Client: What part of the target does this minibinder cover?

Consultant: The target is a response regulator from Sphaerotilaceae. The binder covers a largely hydrophobic stretch of helix and the neighboring loops, which carry charged side chains. Every structure and change in binding here is a computer prediction, not an experimental observation.

Client: The target sequence is MTAPRSLPRVLLFEPHFVMRRTIVSVARDLDVADVQDVSTIDRARALLAGGAYEGVVLDMDDASRTIDLLGEIRLGRFGSRSDAPVVVMAAELRRGEEEQLEALAVTQVLRKPFKIGELLKLVGGGRPSIAQVTR

The binder starts as SRRFERLLMLFALLLLSEDTDEALVKKVEKELEKEEEKVEEEEEDNEEDKEIIEEIKFYLEQYKEQYGIEDEEEEQ

Predicted starting complex, target first:
Amino acid sequence: MTAPRSLPRVLLFEPHFVMRRTIVSVARDLDVADVQDVSTIDRARALLAGGAYEGVVLDMDDASRTIDLLGEIRLGRFGSRSDAPVVVMAAELRRGEEEQLEALAVTQVLRKPFKIGELLKLVGGGRPSIAQVTR
Amino acid sequence: SRRFERLLMLFALLLLSEDTDEALVKKVEKELEKEEEKVEEEEEDNEEDKEIIEEIKFYLEQYKEQYGIEDEEEEQ
């Protein structure tokens, strides 16, 4: 059997510095995911082409490009599993966009700002103990 | 980086909390105002710092709308 890996490898595309840094910092501090973060969709695509990720988190700031990338993942164009969890973060989600994401089997859409615990439950290793962090 | 360290920490705590915390929102607001004043008083224009300030302002307003937190300027 393969060697154990304690943390899932997660790709994060988030163009906005504050949210990107916050997600990376919390995932690291809680030790629940190994996050590779990028601020552009082109760099996200490059990382997907170069390696496998157990989860993917995509900002919807440029909806058409994000939807295209999700589609490429679902078509099996990368080393990651085509059915890997993909979470989309959006400040606003237009009606046609929700249907497109559902058709591509998005795992979950999170509206910004969201509770980081929700995100980590979807892509992190096991159930994070966020309540224990805040006690 | 040292700049905005306290502000970013308070913001992260707000988003990590399972419960809505109005007192923490006010701490974030107070720290944000403090850091914004420092950025505005500087002679050199730092676009990156201003963008960070504006991003936190945006998310904080969305947070308050989402969880029904009102501004205190509505006095009786």

What does the binder swap F11I, in helix 1, do?

Consultant: It is predicted to be harmful. The binder's F11 rests against the target's V18, and isoleucine may be too short to replace that ring. The mutant has no reliably modelled placement, so its contacts cannot explain more.

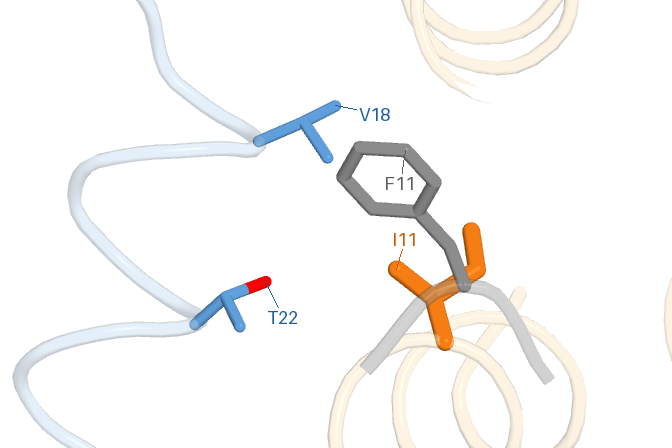
F11I near target V18 and T22, with the old side chain gray, the new one orange and target residues blue. Each close-up shows one of several predicted models, with close polar atoms joined by dashes; the text follows the consensus of the predictions, so the two can differ.

Client: And Y63F, in helix 3?

Consultant: The calculation favors it. Tyrosine lies against the target's P113 and hydrogen-bonds to K115; phenylalanine packs against both, while the binder's L14 backbone and S17 gain hydrogen bonds to K115. Removing the hydroxyl may free the lysine for other partners. This becomes the running best.

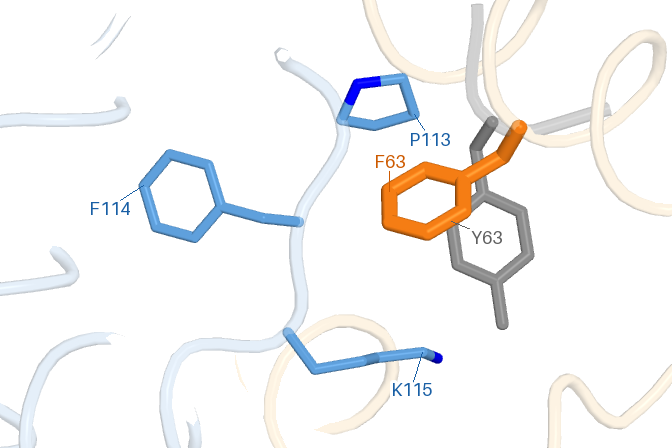
Y63F with target P113, F114 and K115.

Client: What about S17H, in the loop after helix 1?

Consultant: It is predicted to be harmless but no help, and is not kept. Histidine loses serine's side-chain hydrogen bond to the target's K115 but retains the backbone one, suggesting the side-chain bond is dispensable.

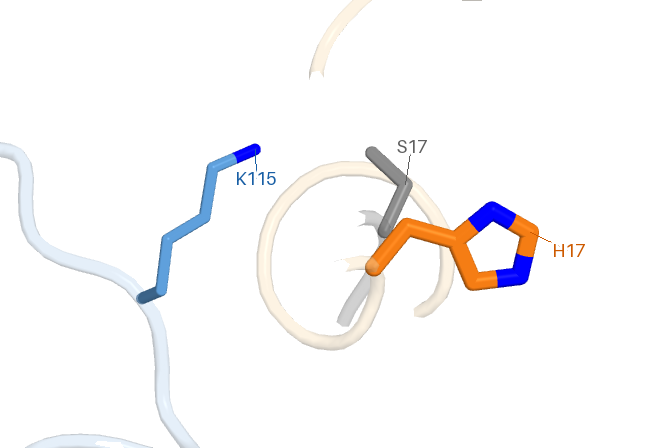
S17H beside target K115.

Client: How does A12V, in helix 1, fare?

Consultant: The calculation is indifferent. Alanine only grazes the target's T22, whereas valine sits against it. There seems to be room for a larger group but no reward, so A12 stays.

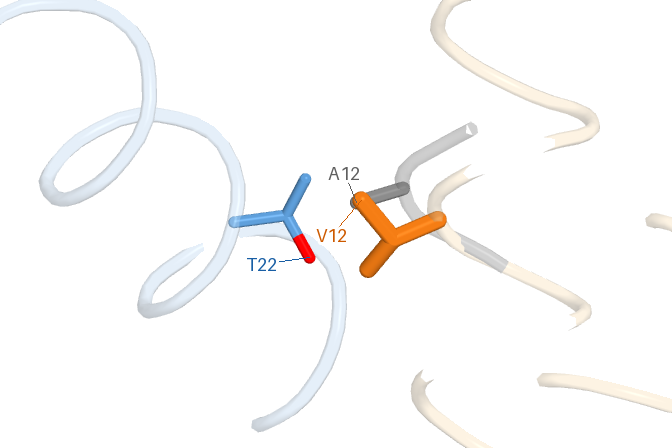
A12V beside target T22.

Client: What happens with Q62R and Q66R together, in helix 3?

Consultant: The pair is predicted to be helpful. Q62 leans on the target's P113, and Q66 hardly reaches it. R62 keeps that contact, adding a salt bridge to E92 and a hydrogen bond to the A91 backbone, while R66 bonds to the P113 backbone. Long, positive side chains plausibly suit these loops, though the credit cannot be divided. Both join the running best.

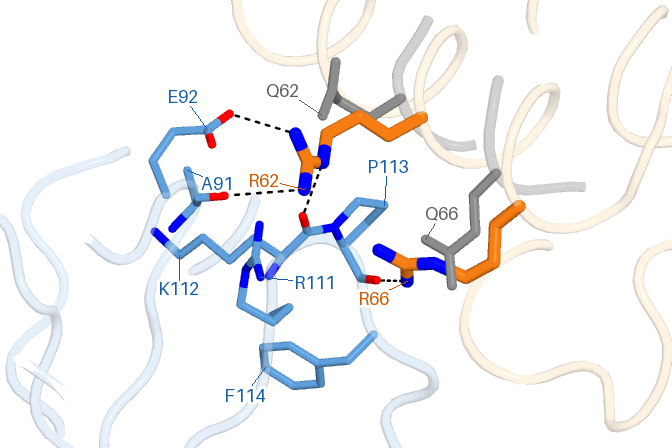
Q62R and Q66R with target A91, E92 and R111 through F114.

Client: And R62P on that background?

Consultant: It is strongly disfavored by the calculation. Proline still touches the target's P113, but the links to E92 and A91 vanish. It also lacks the backbone NH that a helix needs, so distortion may add to the cost. R62 stays.

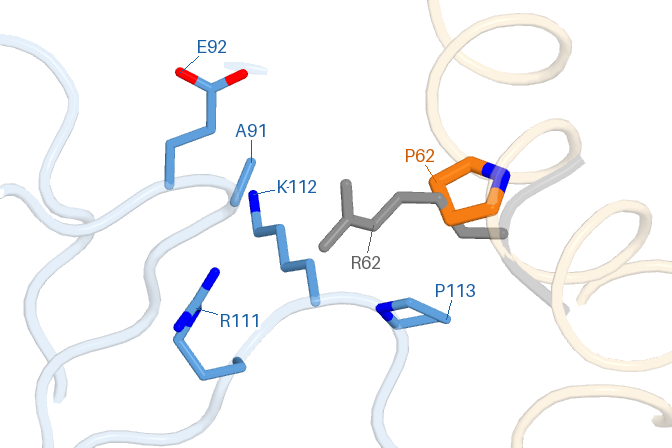
R62P with target A91, E92, R111, K112 and P113.

Client: How about L8Q, in helix 1, with S17A?

Consultant: Together they are predicted to be harmful, and neither is kept. L8 nestles against the target's F17, V18 and R21; glutamine offers only a hydrogen bond to R21. A17 loses serine's side-chain bond to K115. Since S17H tolerates that loss, I suspect the missing leucine, though it is not tested alone.

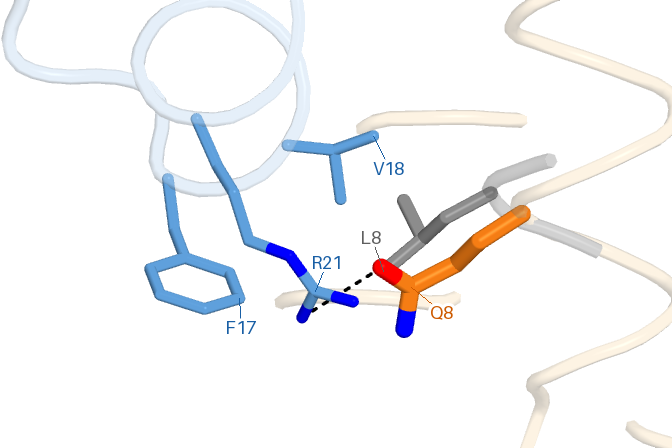
L8Q with target F17, V18 and R21.

Client: What of L15I in helix 1, paired with Y67Q?

Consultant: The calculation disfavors this mutant, so the running best stands. Like leucine, I15 contacts the target's M19 and I116 and keeps the backbone hydrogen bond to I116; it also touches T22. Y67 lies along K115, whereas glutamine finds no lasting partner. Losing the ring may matter, but so may isoleucine's different branching.

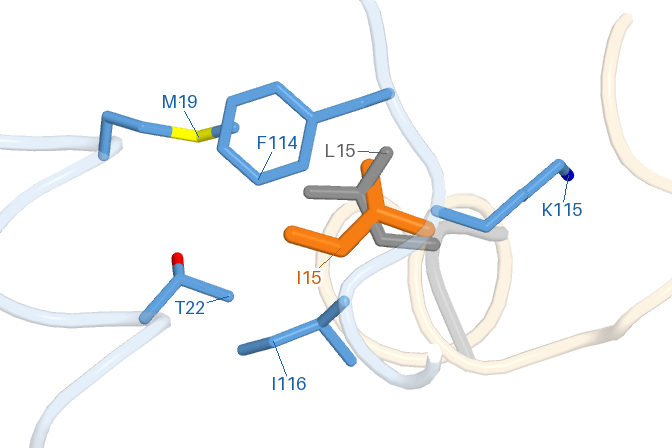
L15I with target M19, T22, F114, K115 and I116.

Client: And L16A, at the end of helix 1?

Consultant: This swap is favored by the calculation and enters the running best. Leucine only skims the target's V26 and L30, yet alanine settles against V26. Perhaps the smaller side chain lets the helix sit closer.

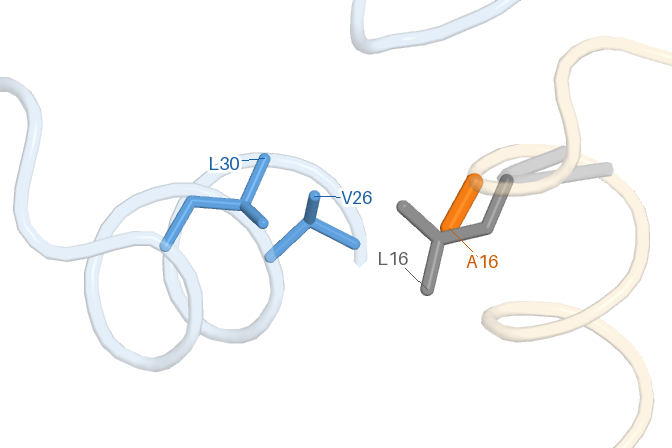
L16A with target V26 and L30.

Client: What does Y59F do in helix 3?

Consultant: It is predicted to be very harmful, and is dropped. Tyrosine contacts the target's M19, K112 and P113, while phenylalanine loses K112. The hydroxyl hydrogen-bonds to K112 in the starting design and some mutants, so it may serve a polar role. It has no steady bond in the running best, however, so the contacts only partly explain the penalty.

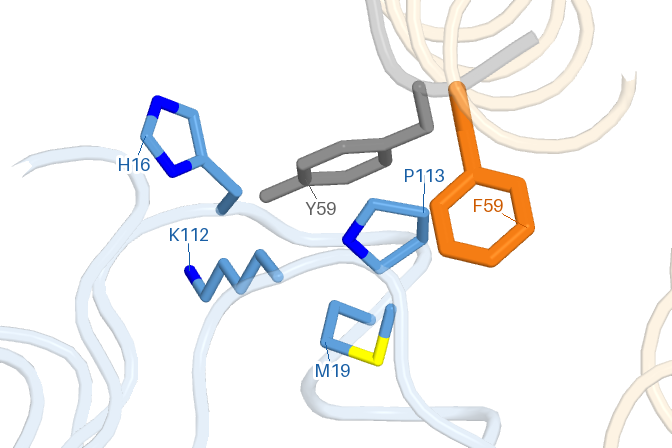
Y59F with target H16, M19, K112 and P113.

Client: And E55Y, also in helix 3?

Consultant: The calculation disfavors it, so E55 stays. Glutamate touches the target's H16 and V18 and hydrogen-bonds to the backbone of F17, V18 and M19. Tyrosine packs against H16, V18 and M19 but makes none of those bonds. The carboxylate probably caps the start of the target's helix, where free NH groups welcome negative charge.

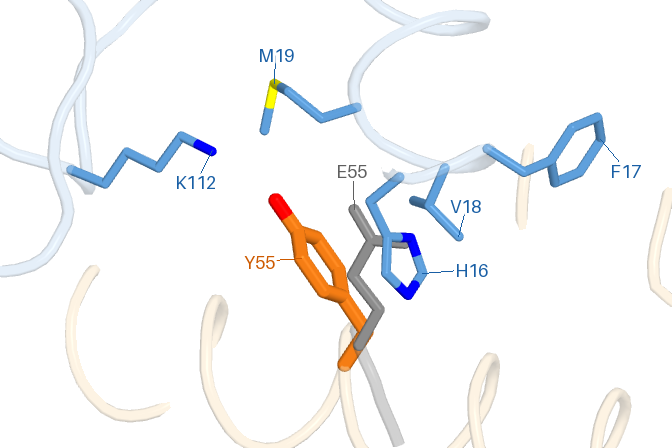
E55Y with target H16 through M19, and K112.

Client: What about E55A?

Consultant: Here the predicted harm is large, and glutamate again stays. Alanine loses the same hydrogen bonds and touches only the target's V18. Tyrosine's bulk presumably offers some compensation that a methyl group cannot.

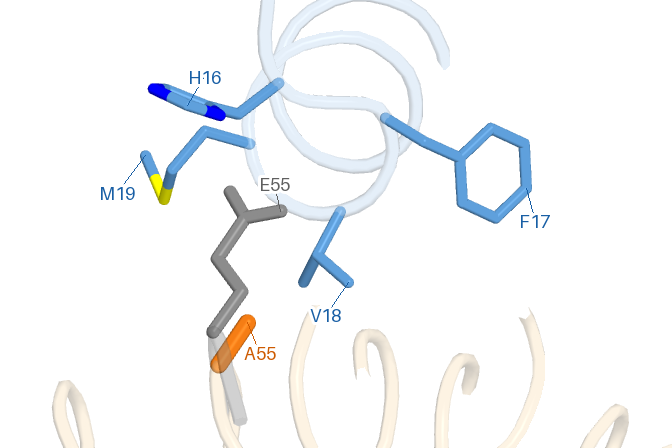
E55A with target H16, F17, V18 and M19.

Client: How do L14D and L15V fare together, in helix 1?

Consultant: They are heavily disfavored by the calculation, and neither is kept. D14 retains the backbone bond to the target's K115 and adds a salt bridge with it. V15 holds on to I116 but loses leucine's contacts with M19 and T22. A poorly filled hydrophobic patch could outweigh the new charge pair, though aspartate, a weak helix former, may share the blame.

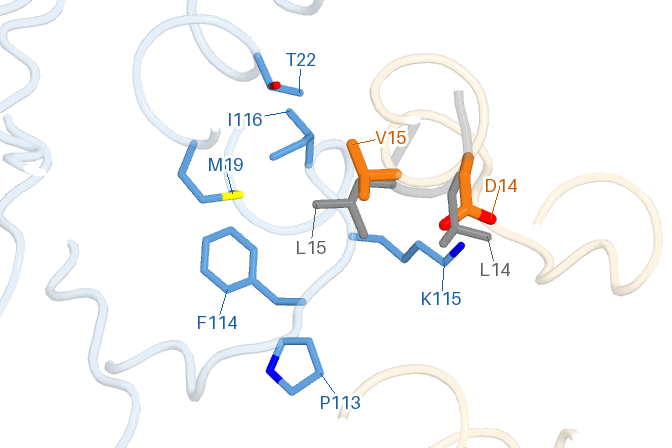
L15V and L14D with target M19, T22 and P113 through I116.

Client: And A16L with R62I?

Consultant: This combination is predicted to be very harmful, leaving the running best unchanged. L16 gives up alanine's close fit with the target's V26, undoing an earlier gain. I62 keeps P113 but loses arginine's salt bridge to E92 and its bonds to the A91 and K112 backbones. Both swaps probably contribute.

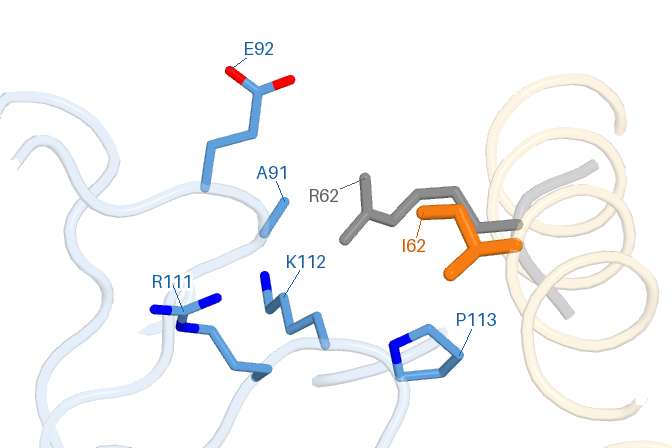
R62I with target A91, E92, R111, K112 and P113.

Client: What about F58I, in helix 3?

Consultant: It is disfavored by the calculation, so F58 remains. The ring reaches the target's A91, whereas isoleucine makes no stable contact. The binder's R62 also loses its bond to A91, hinting that the ring helps hold that loop near.

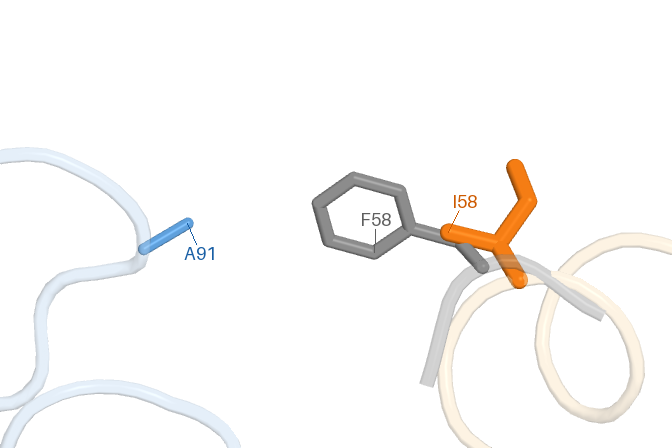
F58I beside target A91.

Client: And S17T?

Consultant: The prediction is that it is harmless, without benefit, so it is not adopted. Serine in the running best now bonds to the target's K115 only through its backbone. Threonine adds a side-chain bond, which again seems to matter little.

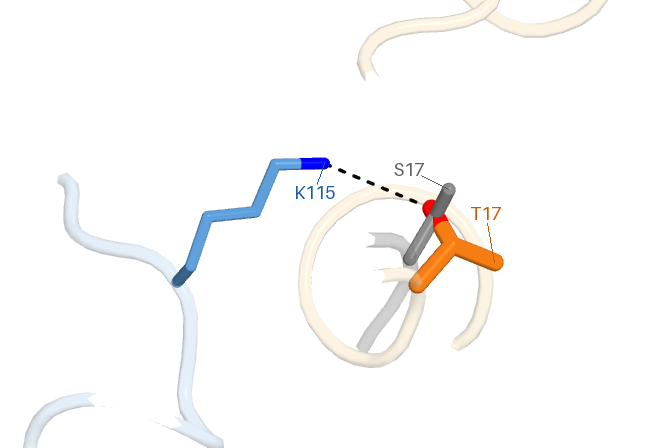
S17T beside target K115.

Client: Which design is best overall?

Consultant: The one carrying L16A, Q62R, Y63F and Q66R, which the calculation strongly favors over the start. Its sequence is SRRFERLLMLFALLLASEDTDEALVKKVEKELEKEEEKVEEEEEDNEEDKEIIEEIKFYLERFKERYGIEDEEEEQ

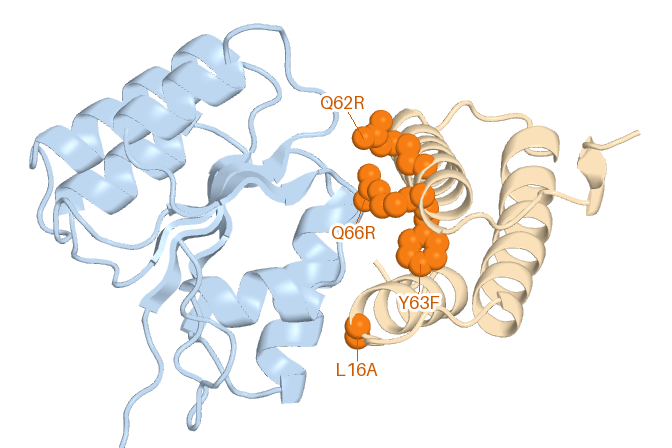
The final complex, target pale blue and binder pale orange, with side chains that differ from the start as orange spheres.

Client: What does this target want from a binder?

Consultant: The predictions favor hydrophobic cover for the target's helical patch. The binder's L8, F11, I52 and I56 surround V18, although the last two are never varied. L15 spans the target's M19, T22 and I116, and a small residue at binder position 16 fits against V26.

They also favor well-placed polar groups: the binder's E55 capping the target's helix, Y59 with its hydroxyl intact, and arginines at 62 and 66 reaching E92 and the loop backbones. Phenylalanine suits binder position 58, against A91, and position 63, against P113 and K115. Binder backbone bonds to K115 and I116 complete the interface, while positions 12 and 17 tolerate some change.

The predictions argue against removing the carboxylate at 55, the hydroxyl at 59 or the rings at 11 and 58, and against leucine at 16 or proline at 62. Less certainly, since the evidence comes from paired swaps, they discourage a polar residue at 8 and replacing the leucine at 15.